# Shaping a nanobody against a hemerythrin domain

The target is a hemerythrin HHE cation binding domain-containing protein from Natranaerovirga, possibly just one domain of it: MRQLQMLNKQHKGIYELINEIKRLTNESVNKNANTIAMKINKLAGILKIHLSSEDKYMYPSLMNNKDEKVSYIAQDFVKEMGGLSETFKDYKTQFNTVTKIVNNIDDFKIHTNTVLTKLQERLTREDTQLYQMIEKI

The starting binder is a 118-residue nanobody: EVQLVESGGGLVQPGGSLRLSCAASDYPVSNLIVGWYRQAPGKGREFVAAIINPRRTEYADSVKGRFTISRDNSKNTVYLQMNSLRAEDTAVYYCAAEGYSMFSEDYWGQGTQVTVSS

Predicted structure:
Amino acid sequence: MRQLQMLNKQHKGIYELINEIKRLTNESVNKNANTIAMKINKLAGILKIHLSSEDKYMYPSLMNNKDEKVSYIAQDFVKEMGGLSETFKDYKTQFNTVTKIVNNIDDFKIHTNTVLTKLQERLTREDTQLYQMIEKI
Amino acid sequence: EVQLVESGGGLVQPGGSLRLSCAASDYPVSNLIVGWYRQAPGKGREFVAAIINPRRTEYADSVKGRFTISRDNSKNTVYLQMNSLRAEDTAVYYCAAEGYSMFSEDYWGQGTQVTVSS
């Protein structure tokens, strides 16, 4: 399987997990809290693997590219992802157990919408910009 | 997984030069953001220099113009060339590395002592 196909498959899995967490949250946080916590922890693991895959298979050719325009775009993406990764780490720490979720349901709903939507939008920009650049290399 | 080994420290007179090396193993250094940090006795660890990619290096104000960070991918090593050394540069120097998009997994070397004394 080609490296870009692997990265695209990882994105699909991340999008599906984000959508599942949002759906369960909208359905009933109290009923679904155990499943939600488990999926947040799974999302964290998959995201770590995905970022490691990008650092290994995608970013080296972009960051070290002789074309300054390519490396400049990649640098901006790297900087943005660092901030988003920190934001998601805080989100996971706040809501990775049943107790943390059910004791803070209103905050949980707000942060789930804002944090996971930002993550999904950022990965979509990889699909439309960075992965297109890798195909041309 | 990434292991970093610093070398090149030592005793040098003010105005002298040293070249520190940070050899990475089991992972290409070109896939990493690599930096140098230092810690003097009784003080916190402070940033010295970093190489993000071939065109982007960053330096602390206190070392600009005197220190140069560089990378040799064929030797899987990052260097810190330290010129015009001063007593205030005396510290243990640490090499640190992280992935491009992963900011929370830092790898650190054990450190190498640099002593600037007349």

The site spans helical residues between the target's Lys48 and Met81, plus a loop of Asn65, Lys66 and Asp67. Numbering is sequential along each chain, not by antibody convention, and replacements are always in the binder. All structures and outcomes here are computed, with nothing measured in a lab.

## The three CDR loops

Problem: Say we put lysine in place of Tyr27 and glutamine in place of Phe103. Gain, loss or no real change?

Solution: A predicted loss. Both aromatics become polar, but neither the start nor this variant docks convincingly, so contacts offer no explanation.

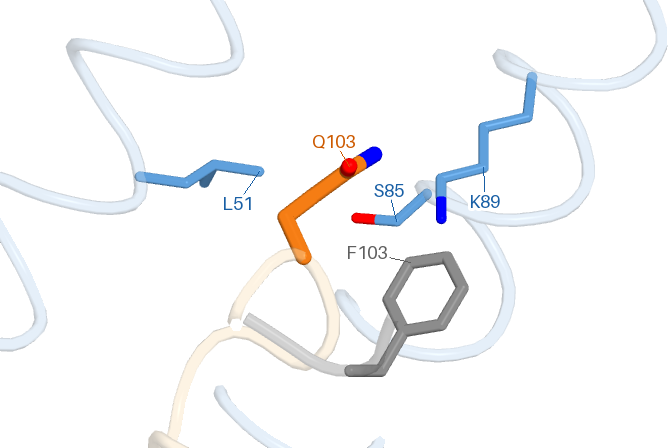
Glutamine in place of Phe103 near target Leu51 and Ser85, with the old binder overlaid on the new pose (old side chain gray, new orange, target blue). Dashes in these pictures mark polar contacts in a single prediction; some don't hold up in repeat predictions, and the text doesn't count them.

Problem: Would tryptophan in place of Tyr100, tyrosine in place of Ser101 and valine in place of Phe103 hurt binding?

Solution: Yes, they are predicted to hurt. Rearranging the bulk of CDR3 yields no reliable pose.

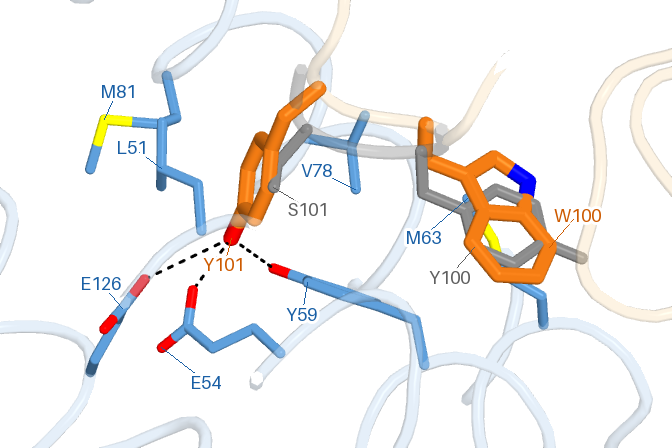
Tryptophan in place of Tyr100 and tyrosine in place of Ser101, with target Tyr59 and Val78.

Problem: What is expected of glutamate in place of Ser30, glycine in place of Arg56, histidine in place of Tyr100 and proline in place of Phe103?

Solution: Likely impaired binding. Charge and backbone flexibility change together, and placement stays uncertain.

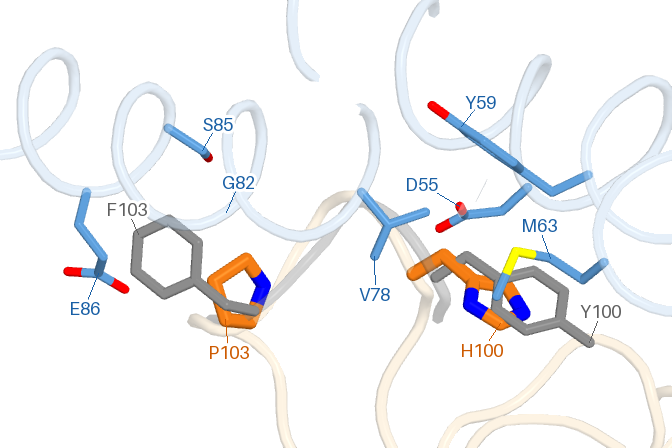
Histidine in place of Tyr100 and proline in place of Phe103, with target Asp55 and Tyr59.

Problem: Suppose we put serine in place of Asn31 and arginine in place of Tyr100. Gain or loss?

Solution: A computed loss. The added positive charge comes with no dependable contacts to interpret.

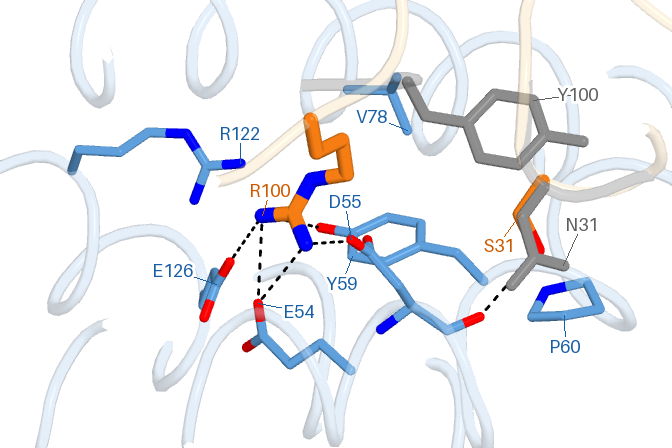
Arginine in place of Tyr100 and serine in place of Asn31 near target Asp55 and Pro60, with the old binder overlaid on the new pose.

Problem: Would lysine in place of Arg56 and phenylalanine in place of Met102 weaken binding?

Solution: Yes, by prediction. The replacements preserve charge and hydrophobicity respectively, and the pose remains unresolved.

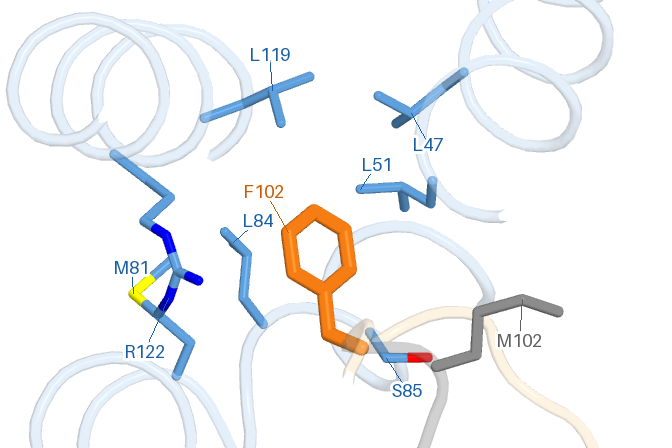
Phenylalanine in place of Met102 near target Leu51 and Met81, with the old binder overlaid on the new pose.

Problem: How should isoleucine in place of Tyr27, phenylalanine in place of Arg56, arginine in place of Tyr100 and histidine in place of Met102 fare?

Solution: Binding is likely impaired, again without a trustworthy pose. The start remains the running best.

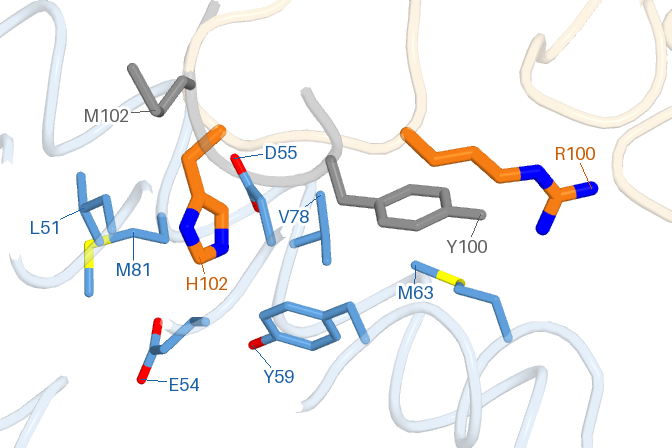
Histidine in place of Met102 and arginine in place of Tyr100, with target Asp55 and Tyr59.

## CDR2, CDR3 and the target around Asn64

Problem: Say we put tryptophan in place of Arg55 and valine in place of Phe103. Gain, loss or neither?

Solution: A predicted gain, and both are kept. A defined pose emerges: in CDR2, Trp55 hydrogen-bonds to the backbone of target Asn65 and lies against Lys66 and Glu68, while CDR3's Val103 meets target Leu51. Tryptophan offers both a broad face and a hydrogen-bond donor, which may suit this loop. Valine appeared in an earlier losing variant, though neither replacement is tested alone.

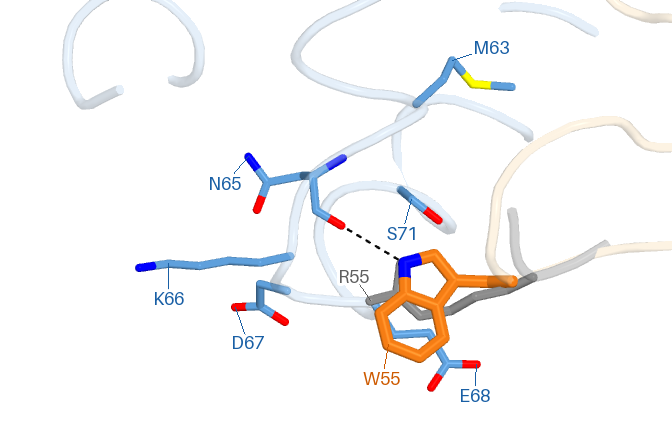
Tryptophan in place of Arg55, with target Asn65, Lys66 and Glu68.

Problem: Would glutamate in place of Arg56, threonine in place of Tyr100 and aspartate in place of Ser101 hurt?

Solution: Yes, the prediction is far worse, and the pose dissolves. Arg56 hydrogen-bonds to target Gln75 in the running best, Tyr100 covers Tyr59, Pro60 and Met63, and Ser101 hydrogen-bonds to Asp55. Losing the ring and placing an acid beside target Asp55 are both plausible costs.

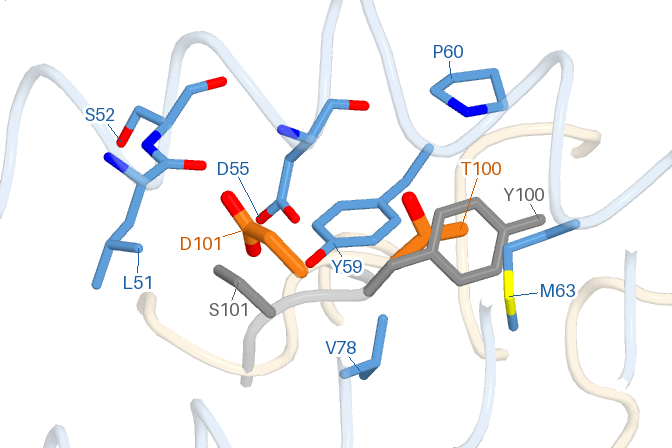
Threonine in place of Tyr100 and aspartate in place of Ser101 near target Asp55 and Tyr59, with the variant overlaid on the earlier pose.

Problem: What is expected of glutamine in place of Ser30 and histidine in place of Tyr100?

Solution: Likely much weaker binding, with no settled pose. Ser30 and Tyr100 both hydrogen-bond to target Asn64, the former through its backbone. Histidine may cover the hydrophobic patch poorly, or glutamine may crowd CDR1.

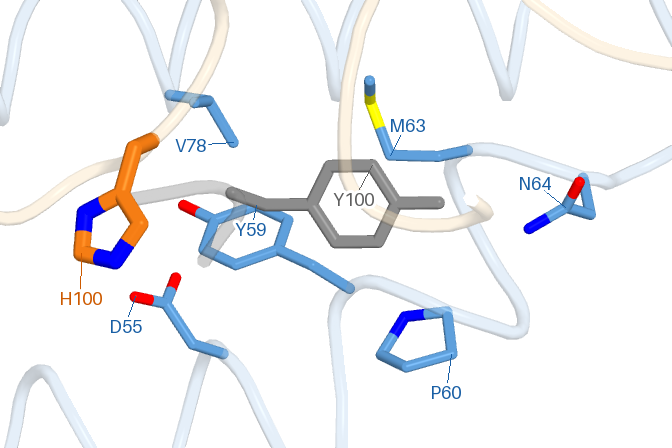
Histidine in place of Tyr100, with target Tyr59, Pro60 and Met63.

Problem: Suppose we put serine in place of Asn53, arginine in place of Pro54 and tryptophan in place of Tyr100. Gain or loss?

Solution: A computed gain, giving a new running best. Ser53 still touches target Met63 but loses asparagine's hydrogen bond to it. Arg54 bonds to the backbones of Met63 and Asn64 and reaches Lys66; unlike proline, it has a backbone NH to donate. Trp100 trades tyrosine's bond to Asn64 for contact with target Val78. Any of these could contribute.

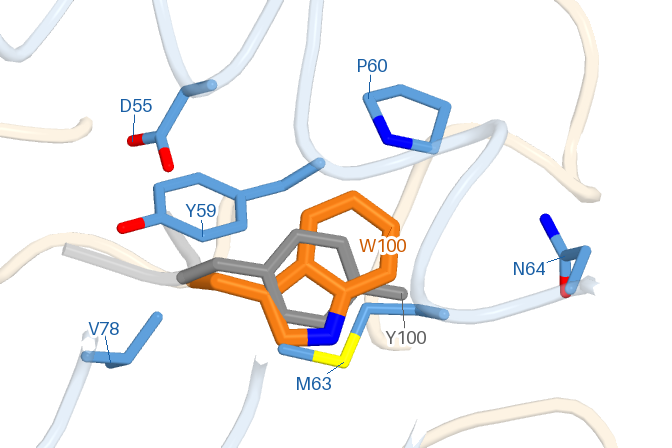
Tryptophan in place of Tyr100, with target Tyr59, Met63 and Val78.

## The helical face around Asp55 and the neighboring loop

Problem: Would proline in place of Asn31 and tryptophan in place of Ser101 hurt?

Solution: Yes, severely by prediction, and docking becomes unreliable. Asn31 rests on target Pro60, and Ser101 touches Leu51 and bonds to Asp55. Proline could distort CDR1, or tryptophan may be too wide here.

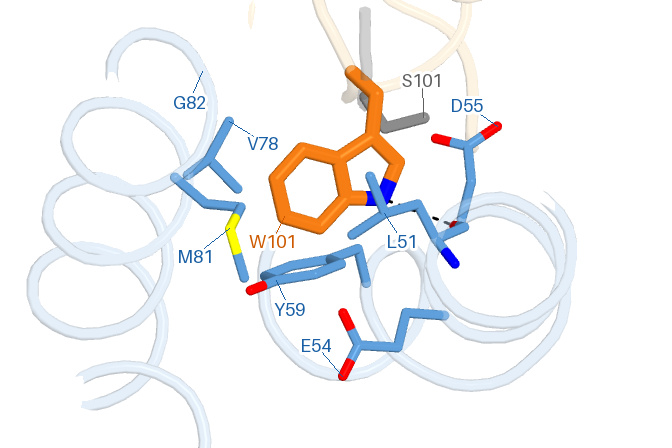
Tryptophan in place of Ser101, with target Leu51 and Asp55.

Problem: How should tryptophan in place of Asn31, leucine in place of Trp100 and glutamine in place of Ser101 fare?

Solution: Binding is likely greatly impaired, with no clear pose. Leucine probably cannot span target Tyr59, Pro60, Met63 and Val78 as tryptophan does, though the contacts of Asn31 and Ser101 are also at stake.

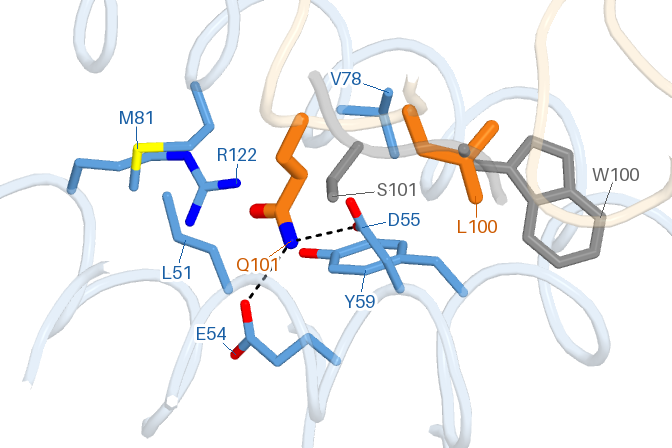
Glutamine in place of Ser101 and leucine in place of Trp100, with target Asp55, Tyr59 and Val78.

Problem: Say we put arginine in place of Trp55 and glycine in place of Met102. Gain, loss or neither?

Solution: A large predicted loss, and the pose goes too. Trp55 lies along target Lys66, Asp67 and Glu68, while Met102 touches only Gly82. No design with Arg55 has docked convincingly, suggesting that the ring matters more than a charge complementary to those acids.

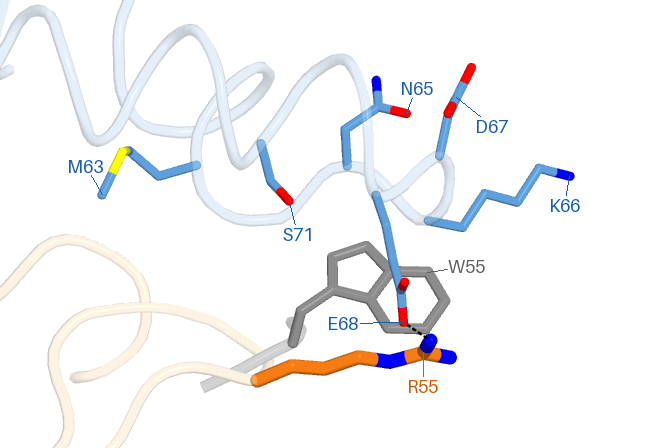
Arginine in place of Trp55, with target Lys66, Asp67 and Glu68.

Problem: Would alanine in place of Ser30, tyrosine in place of Ser101, and glycine in place of both Met102 and Ser104 hurt?

Solution: No, they should help, and all four carry forward. Ala30 keeps the backbone bond to target Asn64. Tyr101 extends beyond serine's reach to Val78 and Met81, and hydrogen-bonds to Glu54 and Tyr59. This may outweigh the losses: Gly102 merely grazes target Asp55, Gly104 gives up serine's bond to it, and Val103 leaves Lys48. Glycine's acceptance here also points toward Arg55 as the previous variant's problem.

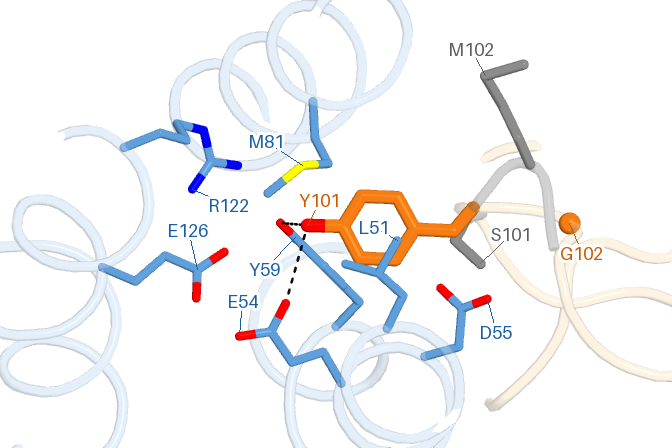
Tyrosine in place of Ser101 and glycine in place of Met102, with target Glu54, Asp55 and Tyr59.

Problem: What is expected of tyrosine in place of Arg54 and threonine in place of Val103?

Solution: Likely far weaker binding, without a credible pose. Arg54 lies along target Asn64 and Lys66, where a rigid ring may fit badly. Val103 sits against target Leu51 and Ser52, where exchanging a methyl for a hydroxyl could weaken packing.

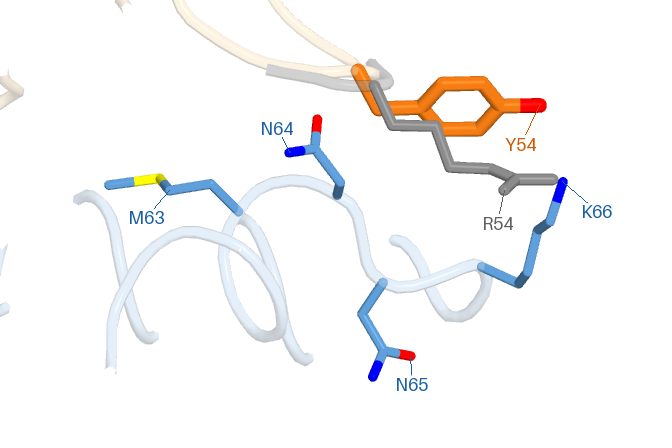
Tyrosine in place of Arg54, with target Met63, Asn64 and Lys66.

Problem: Suppose we put serine in place of Asn31, threonine in place of Val34, histidine in place of Tyr101 and aspartate in place of Glu105. Gain or loss?

Solution: A predicted gain, and all four stay. His101 retains most of tyrosine's packing but exchanges its bonds to target Glu54 and Tyr59 for a side-chain bond to Asp55. Ser31 still meets target Pro60, and Val103 regains Lys48. Positions 34 and 105 make no lasting contact before or after, so the contacts cannot explain any part they play.

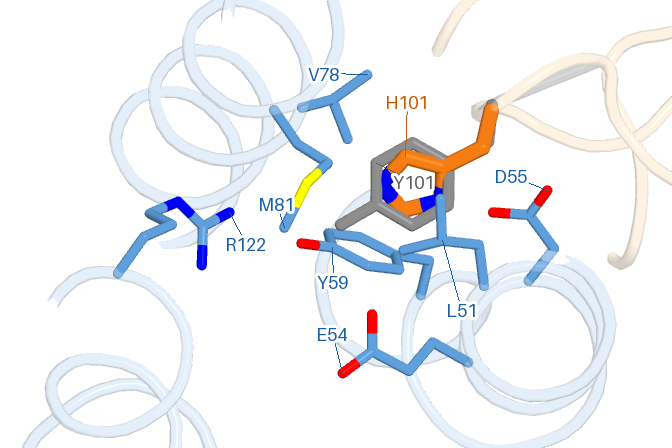
Histidine in place of Tyr101, with target Leu51, Asp55 and Tyr59.

## The whole interface

This last variant is the best overall, predicted to bind far better than the start, with a confidently modelled interface: EVQLVESGGGLVQPGGSLRLSCAASDYPVASLITGWYRQAPGKGREFVAAIISRWRTEYADSVKGRFTISRDNSKNTVYLQMNSLRAEDTAVYYCAAEGWHGVGDDYWGQGTQVTVSS

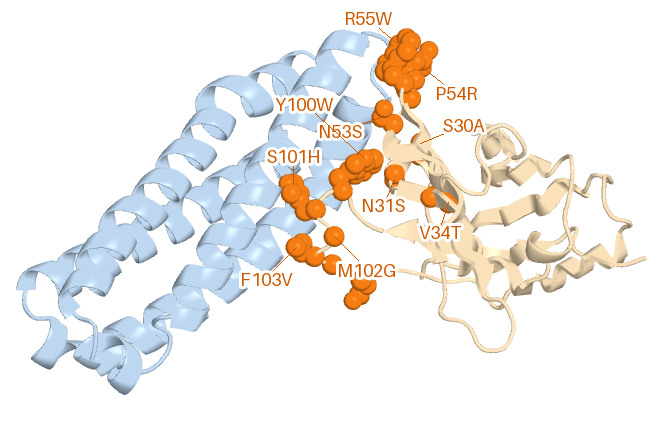
The final complex, with the target pale blue, the binder pale orange and side chains that differ from the start as orange spheres.

The predictions favor tryptophan at binder position 55, against the target's Asn65 to Glu68 stretch, and a large aromatic at 100, over Tyr59, Pro60 and Met63. Position 101 suits a moderately sized ring with a hydrogen-bond donor, covering target Leu51, Val78 and Met81 while its backbone bonds to Asp55. A compact hydrophobe at 103 meets target Leu51.

Around these sit small residues at 30 and 31 and a polar network: the binder's Arg54 bonds to target Met63, Ser53 to Ser71 and Gln75, Arg56 to Gln75, and framework Arg71 to Asn64.

The predictions discourage arginine at 55, smaller residues at 100, aspartate, glutamine or tryptophan at 101, proline or tryptophan at 31, and tyrosine at 54 paired with threonine at 103. Since every variant combines replacements, each individual preference remains an inference.